Designing a minibinder for a Vibrio cholerae transport protein

The surface this binder covers is a set of strands, with neighbouring loops and helices, on the ATP-binding protein of an antibiotic transport system from Vibrio cholerae. The 88-residue binder lays its own strands alongside the target's, joining them through backbone hydrogen bonds. All structures and outcomes here are computed, and none is measured.

Target sequence, possibly a single domain: MFDLSAQGTTILVTTHYMDEAERCHRLAIMEAGEIRADDEPEKLMQQMGVNVVEIKAPALRSLKEQLLNFSQVRSAAQLGIRLRVLVHRDVIDPILWLRHTFPQLAAAELTLARPSLEDVFVTVTGKGRQ

Starting binder: QERLEDLLLDDDPKAVAFALGEFSSEPPLYTRAELEELAREHARFARAIVRRFRERGYRASWSIEYGEAPRRSDGKLAVYPRAIIVIR

The predicted pose of the binder on its target:
Amino acid sequence: MFDLSAQGTTILVTTHYMDEAERCHRLAIMEAGEIRADDEPEKLMQQMGVNVVEIKAPALRSLKEQLLNFSQVRSAAQLGIRLRVLVHRDVIDPILWLRHTFPQLAAAELTLARPSLEDVFVTVTGKGRQ
Amino acid sequence: QERLEDLLLDDDPKAVAFALGEFSSEPPLYTRAELEELAREHARFARAIVRRFRERGYRASWSIEYGEAPRRSDGKLAVYPRAIIVIR
């Protein structure tokens, strides 16, 4: 077993995979030849300044397009059968705001979720507004 | 990349991840040909990083590893490459 306490040793790992990235002490997100974010994974997630709401409802693509018209929404991205919506933290009750603003969500399953590294990625690359 | 040396500001051994290309919560099921192509992409990036650090006087090396994990979506075993870059 190599002694990893040697001074000045740094290990860089390349990945497309979030679970590997979360195990590292530091994550640099590179896109289009630029570093878009570079910090501890937990800090990247905490510092987005949003609440995440997962939405399970029909017609998620149309809902995403409507959501992105609102300045309260930083990002919306479909992840599997759910839409993850990043709502600016200025909105005190994001679930209530969503149900009031979108009548089609009155009966939908809306759940607060913890920010993830995928949320960070879509935010810093702009993909959450596409 | 002028900011590469910022990654060495901490003298403790640490792992720093680079997200290459599209970054996802789980890898797709690659064919062998796709795995080989992706591994070459990781190697090309790693080689460029090692060159940049060697030009700056660091001792640097790289290697390719393959990870395996069952996918959460369907339980099938995904295999994916990663480059390990060591800088001293």

Every swap is in the binder. Each mutant is made from and compared with the parent, the best design at that point.

Q: Binder Glu2, in the opening loop, has no steady target contact. Leu20, on strand 1, touches target Thr14 and His16 and bonds through its backbone to Thr15 and His16. How does E2T/L20F change affinity?

A: It probably raises it, and this mutant becomes the parent. Thr2 also lacks a steady contact. Phe20 keeps the contact and bond with target His16, and binder Asp10 gains a salt bridge to target Arg26. An aromatic ring may suit the histidine, but neither swap is tested alone.

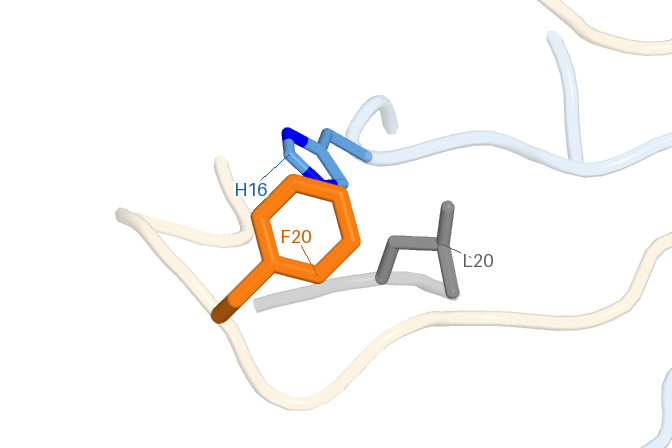
L20F beside target His16, with the old side chain gray, the new one orange and target residues blue. Throughout, dashed lines are the polar contacts of just the one model drawn; the text goes by what most predictions agree on, which may be fewer bonds.

Q: In this parent, binder Phe18 on strand 1 only grazes target Thr14, Thr15 and Met30. Does F18I cost any binding?

A: No, it gains predicted binding and is carried forward. Ile18 nestles against target Leu12 and Met30 and pairs its backbone with Val13 and Thr15. Beta-branched side chains favor strands, and this smaller one probably lets the backbones meet. Binder Asp10 trades its salt bridge for a hydrogen bond to target His25.

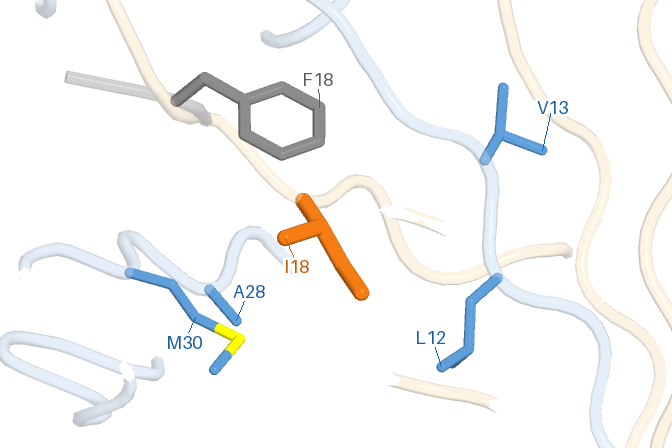
F18I among target Leu12, Val13, Ala28 and Met30.

Q: Binder Phe20 now rests on target Thr14 and His16. Which binds more strongly, F20Y or the parent?

A: Neither; they look equivalent in the prediction, so the parent stays. Tyr20 keeps those contacts and reaches target Met30. The added hydroxyl seems tolerated but brings no net benefit.

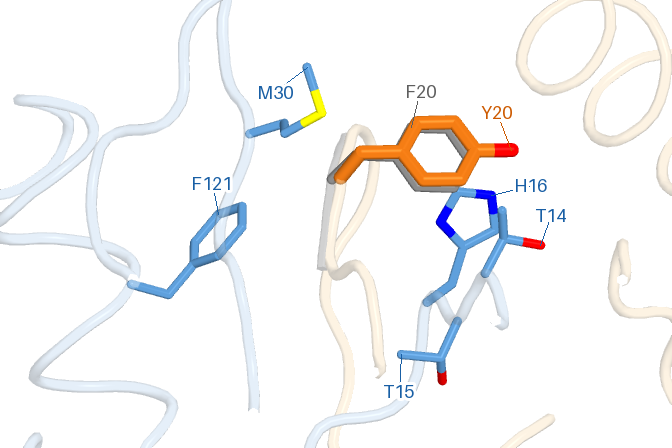
F20Y with target Thr14, His16 and Met30.

Q: Binder Arg82, on strand 3, lies against target Val13 and forms a salt bridge with Glu20. What does R82S do to binding?

A: It leaves predicted binding unchanged and is not kept. Ser82 hydrogen-bonds to target Glu20 and the Thr14 backbone, which may compensate for the lost charge pair.

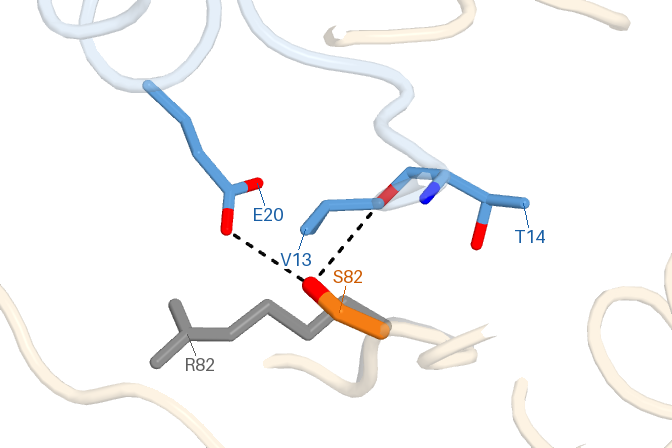
R82S near target Val13, Thr14 and Glu20.

Q: Binder Leu9, in a loop, makes a backbone hydrogen bond to target Arg26. Is L9E a stronger binder, a weaker one, or no change?

A: No change is predicted, and Leu9 stays. Glu9 keeps the backbone bond but forms no salt bridge with the arginine. Opposite charges nearby do not necessarily pair.

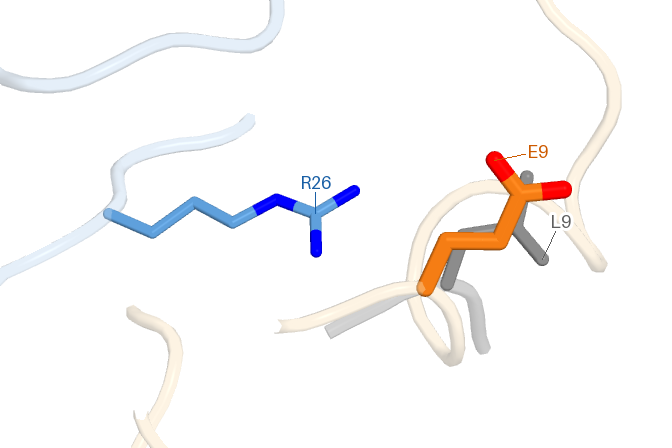
L9E beside target Arg26.

Q: Binder Asp12, in the same loop, leans on target His25. Would you call D12N a gain or a loss?

A: Seemingly a wash in the prediction, so the parent stands. Asn12 only brushes target His25, while binder Asp10 regains its salt bridge to target Arg26. The charge at position 12 appears dispensable.

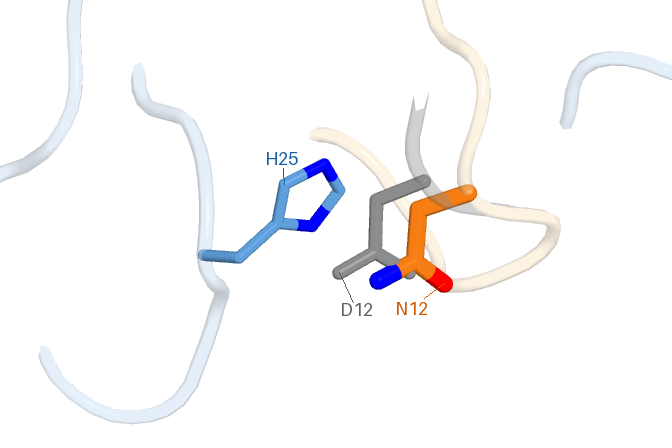
D12N beside target His25.

Q: Binder Leu7, in helix 1, touches target Leu12 and Ile35, and its backbone bonds to Arg26. Binder Ala83, on strand 3, sits against target Thr14 with backbone hydrogen bonds to it. How does L7D/A83Y change affinity?

A: It probably lowers it greatly, and the mutant is dropped. The model cannot place this binder reliably, so there are no new contacts to read. A charge facing hydrophobic residues and a large ring where a methyl group sat are both plausible causes.

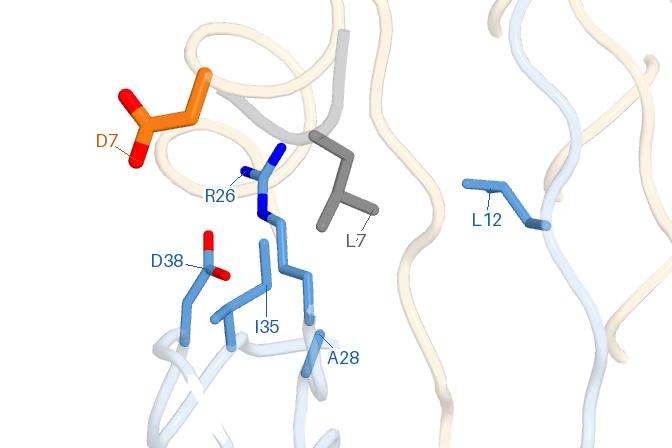
L7D laid onto the parent's pose, near target Leu12, Arg26 and Ile35.

Q: Binder Arg59, on strand 2, has no lasting contact with the target. Does R59Y cost anything?

A: No, predicted binding holds, and the parent is retained. Tyr59 also stays clear of the target, which likely explains the indifference.

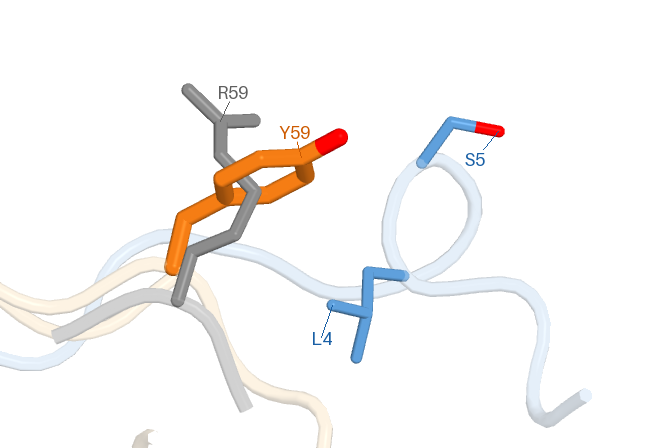
R59Y with target Leu4 and Ser5.

Q: Binder Phe53, in helix 2, just grazes target Leu12. Which binds more strongly, F53L or the parent?

A: The parent is predicted to, and it stays. Leu53 makes no steady contact, and binder Ile49 loses target Met30, Ala15 loses target Ile11, and Leu9 loses its bond to target Arg26. The ring may support the binder's own core and so position other residues.

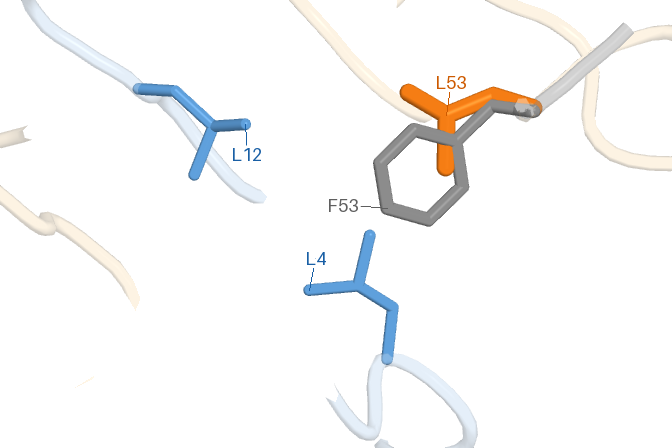
F53L with target Leu4 and Leu12.

Q: Binder Val16, on strand 1, pairs its backbone with target Ile11 and Val13 and touches Leu12 and Arg26. What does V16Y do to binding?

A: It impairs predicted binding and is discarded. Tyr16 keeps these contacts and adds a hydrogen bond to target Arg26. However, binder Asp6 and Leu7 lose their backbone bonds to that arginine, and Leu7 leaves target Ile35. The larger ring probably displaces helix 1.

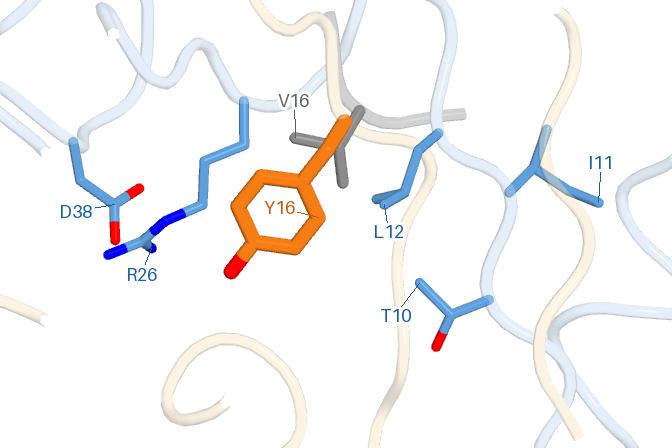
V16Y among target Ile11, Leu12 and Arg26.

Q: Binder Leu9 meets target Arg26 through its backbone. Where does L9I belong: stronger, weaker or no change?

A: No change in the prediction, so it is not adopted. Ile9 only skims the arginine, suggesting that the bond here contributes little.

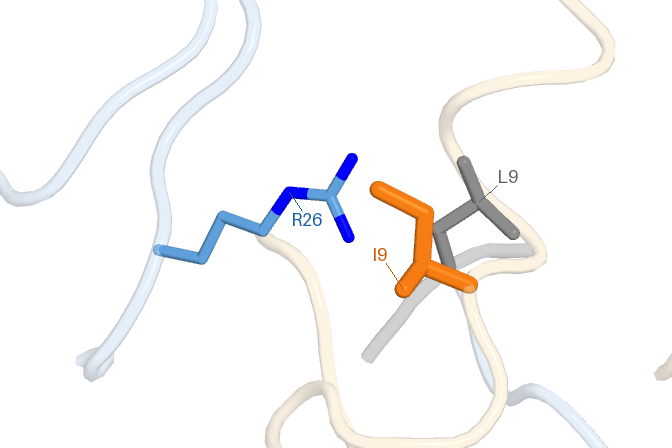
L9I beside target Arg26.

Q: Binder Leu7 rests on target Leu12 and Ile35 and bonds to Arg26. Binder Ser25, in a loop, lightly touches target Tyr17, Met18, Asp19 and Glu118. Is L7W/S25F a gain or a loss, in your view?

A: Seemingly a large predicted loss, and the parent stays. Trp7 lies against target Arg26, Ala28 and Asp38, hydrogen-bonding to Asp38, but gives up Leu12 and Ile35. Phe25 meets target Ala77 and Glu118. Binder Asp6 and Leu9 lose their bonds to target Arg26. Tryptophan may be too big for the leucine's site, though Phe25 could share the blame.

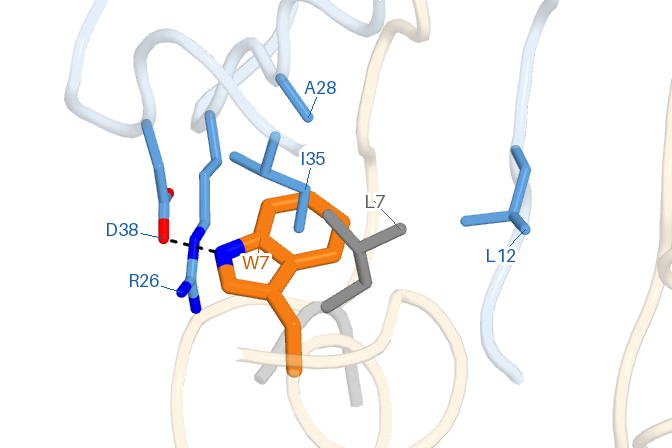
L7W among target Leu12, Arg26, Ala28, Ile35 and Asp38.

Q: The parent still has Leu9, with its backbone bond to target Arg26. How does L9D change affinity?

A: It probably leaves it unchanged, and the swap is not kept. Asp9 has no steady target contact. With Leu, Glu, Ile and Asp all comparable, this side chain appears to matter little.

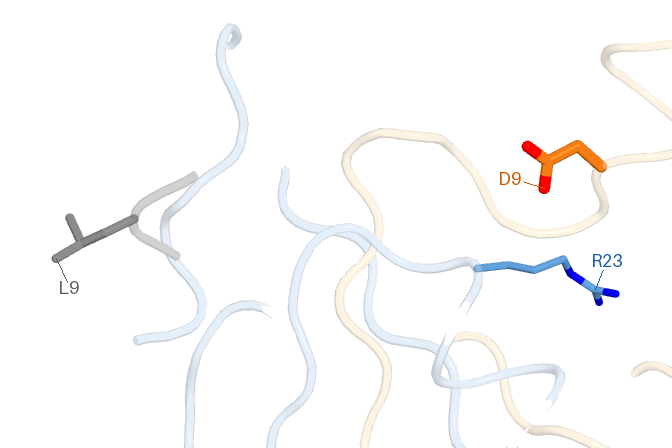
L9D with target Arg23.

Q: Binder Leu8, in helix 1, touches target Thr10, while Ser25 brushes target Tyr17, Met18, Asp19 and Glu118. Does L8I/S25N cost any binding?

A: Yes, predicted binding falls, and the mutant is set aside. Ile8 leaves target Thr10 and makes a backbone bond to Arg26. Asn25 touches target Met18 and hydrogen-bonds to Glu118, while binder Arg52 loses its bond to the target Gly33 backbone. Isoleucine suits helices less well than leucine, but the two swaps' effects cannot be separated.

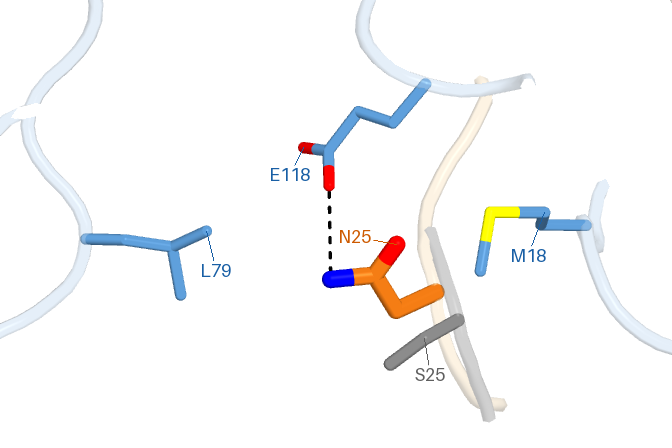
S25N near target Met18 and Glu118.

Q: Binder Ala17, on strand 1, touches target Cys24 and pairs its backbone with Arg26 and Ala28. Which binds more strongly, A17P or the parent?

A: They look equivalent in the model, so Ala17 stays. Proline has no amide hydrogen, and the backbone bond to target Arg26 goes while that to Ala28 survives. Its ring fits against target Cys24, Arg26 and Leu27, perhaps repaying the loss.

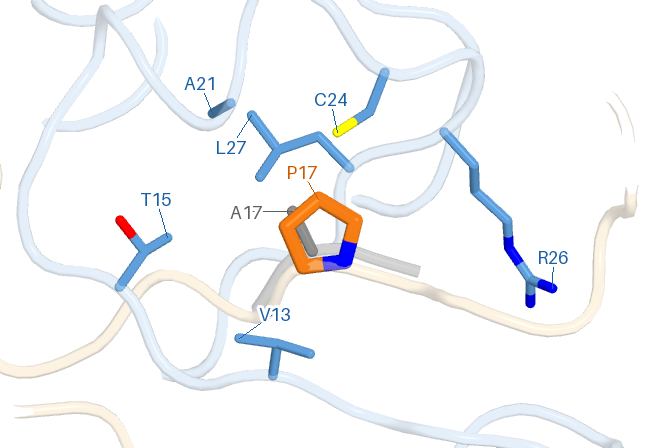
A17P among target Cys24, Arg26 and Leu27.

Q: Binder Ala83 sits against target Thr14, held by backbone hydrogen bonds. What does A83L do to binding?

A: It sharply impairs predicted binding and is rejected. Leu83 keeps the same contacts, so these alone do not explain the drop. Farther off, binder Asp6 and Leu7 lose their bonds to target Arg26, and Leu7 leaves target Ile35. Extra bulk may distort the binder's packing, which would also fit the earlier mutant carrying Tyr83.

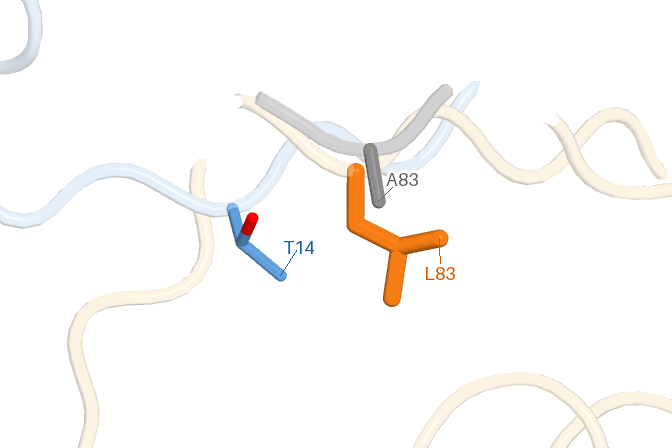
A83L against target Thr14.

Q: Binder Phe23, in the loop after strand 1, touches target His16, Tyr17, Met18, Ala21, Leu117, Glu118 and Phe121. Is F23A stronger, weaker or no change?

A: It is a stronger binder in the prediction and becomes the parent. Ala23 touches only target Met18 and Phe121, but binder Ser25 gains backbone hydrogen bonds to target Asp19 and Glu118, and binder Gln1 bonds to target Glu34. Removing the ring probably lets the loop settle closer.

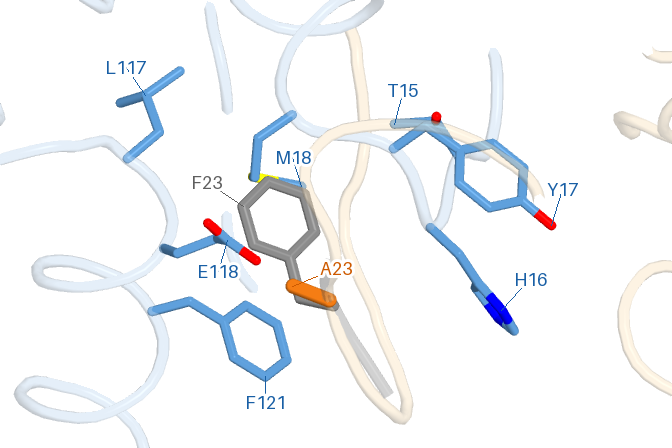
F23A among target His16, Tyr17, Met18, Leu117, Glu118 and Phe121.

The best design overall carries E2T/F18I/L20F/F23A. It is predicted to bind far better than the starting binder, with a confidently modelled interface.

Final binder: QTRLEDLLLDDDPKAVAIAFGEASSEPPLYTRAELEELAREHARFARAIVRRFRERGYRASWSIEYGEAPRRSDGKLAVYPRAIIVIR

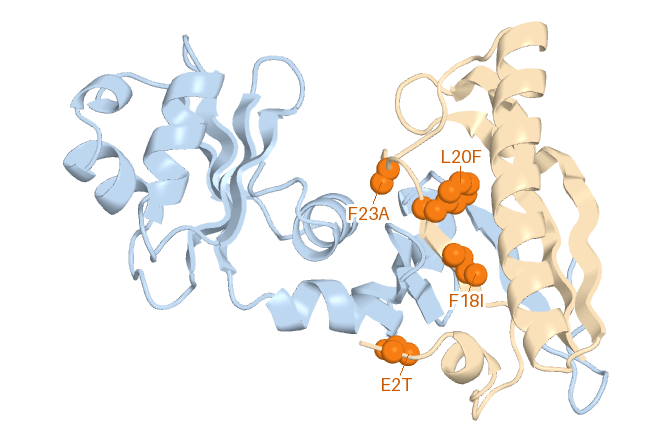
The final complex, with the target pale blue, the binder pale orange and side chains that differ from the start as orange spheres.

For this target, the predictions favor close backbone pairing. Binder residues 16 to 19 run between the target's Ile11 to Thr15 and Arg26 to Met30 stretches, while binder Ala83, Ile85 and Ile87 pair with target Thr14, Leu12 and Thr10. Compact side chains suit this arrangement: valine at binder position 16, isoleucine at 18, and alanine at 23 and 83.

Around that core, the predictions favor keeping binder Phe53 and, on the evidence of paired swaps only, Leu7 against target Leu12 and Ile35. Phenylalanine and tyrosine serve equally at binder position 20, beside target His16. Binder positions 9, 12, 17, 59 and 82 tolerate the swaps tried. Avoid added bulk at 16 and 83, and be wary of a new contact that pulls helix 1 away from target Arg26 and Ile35.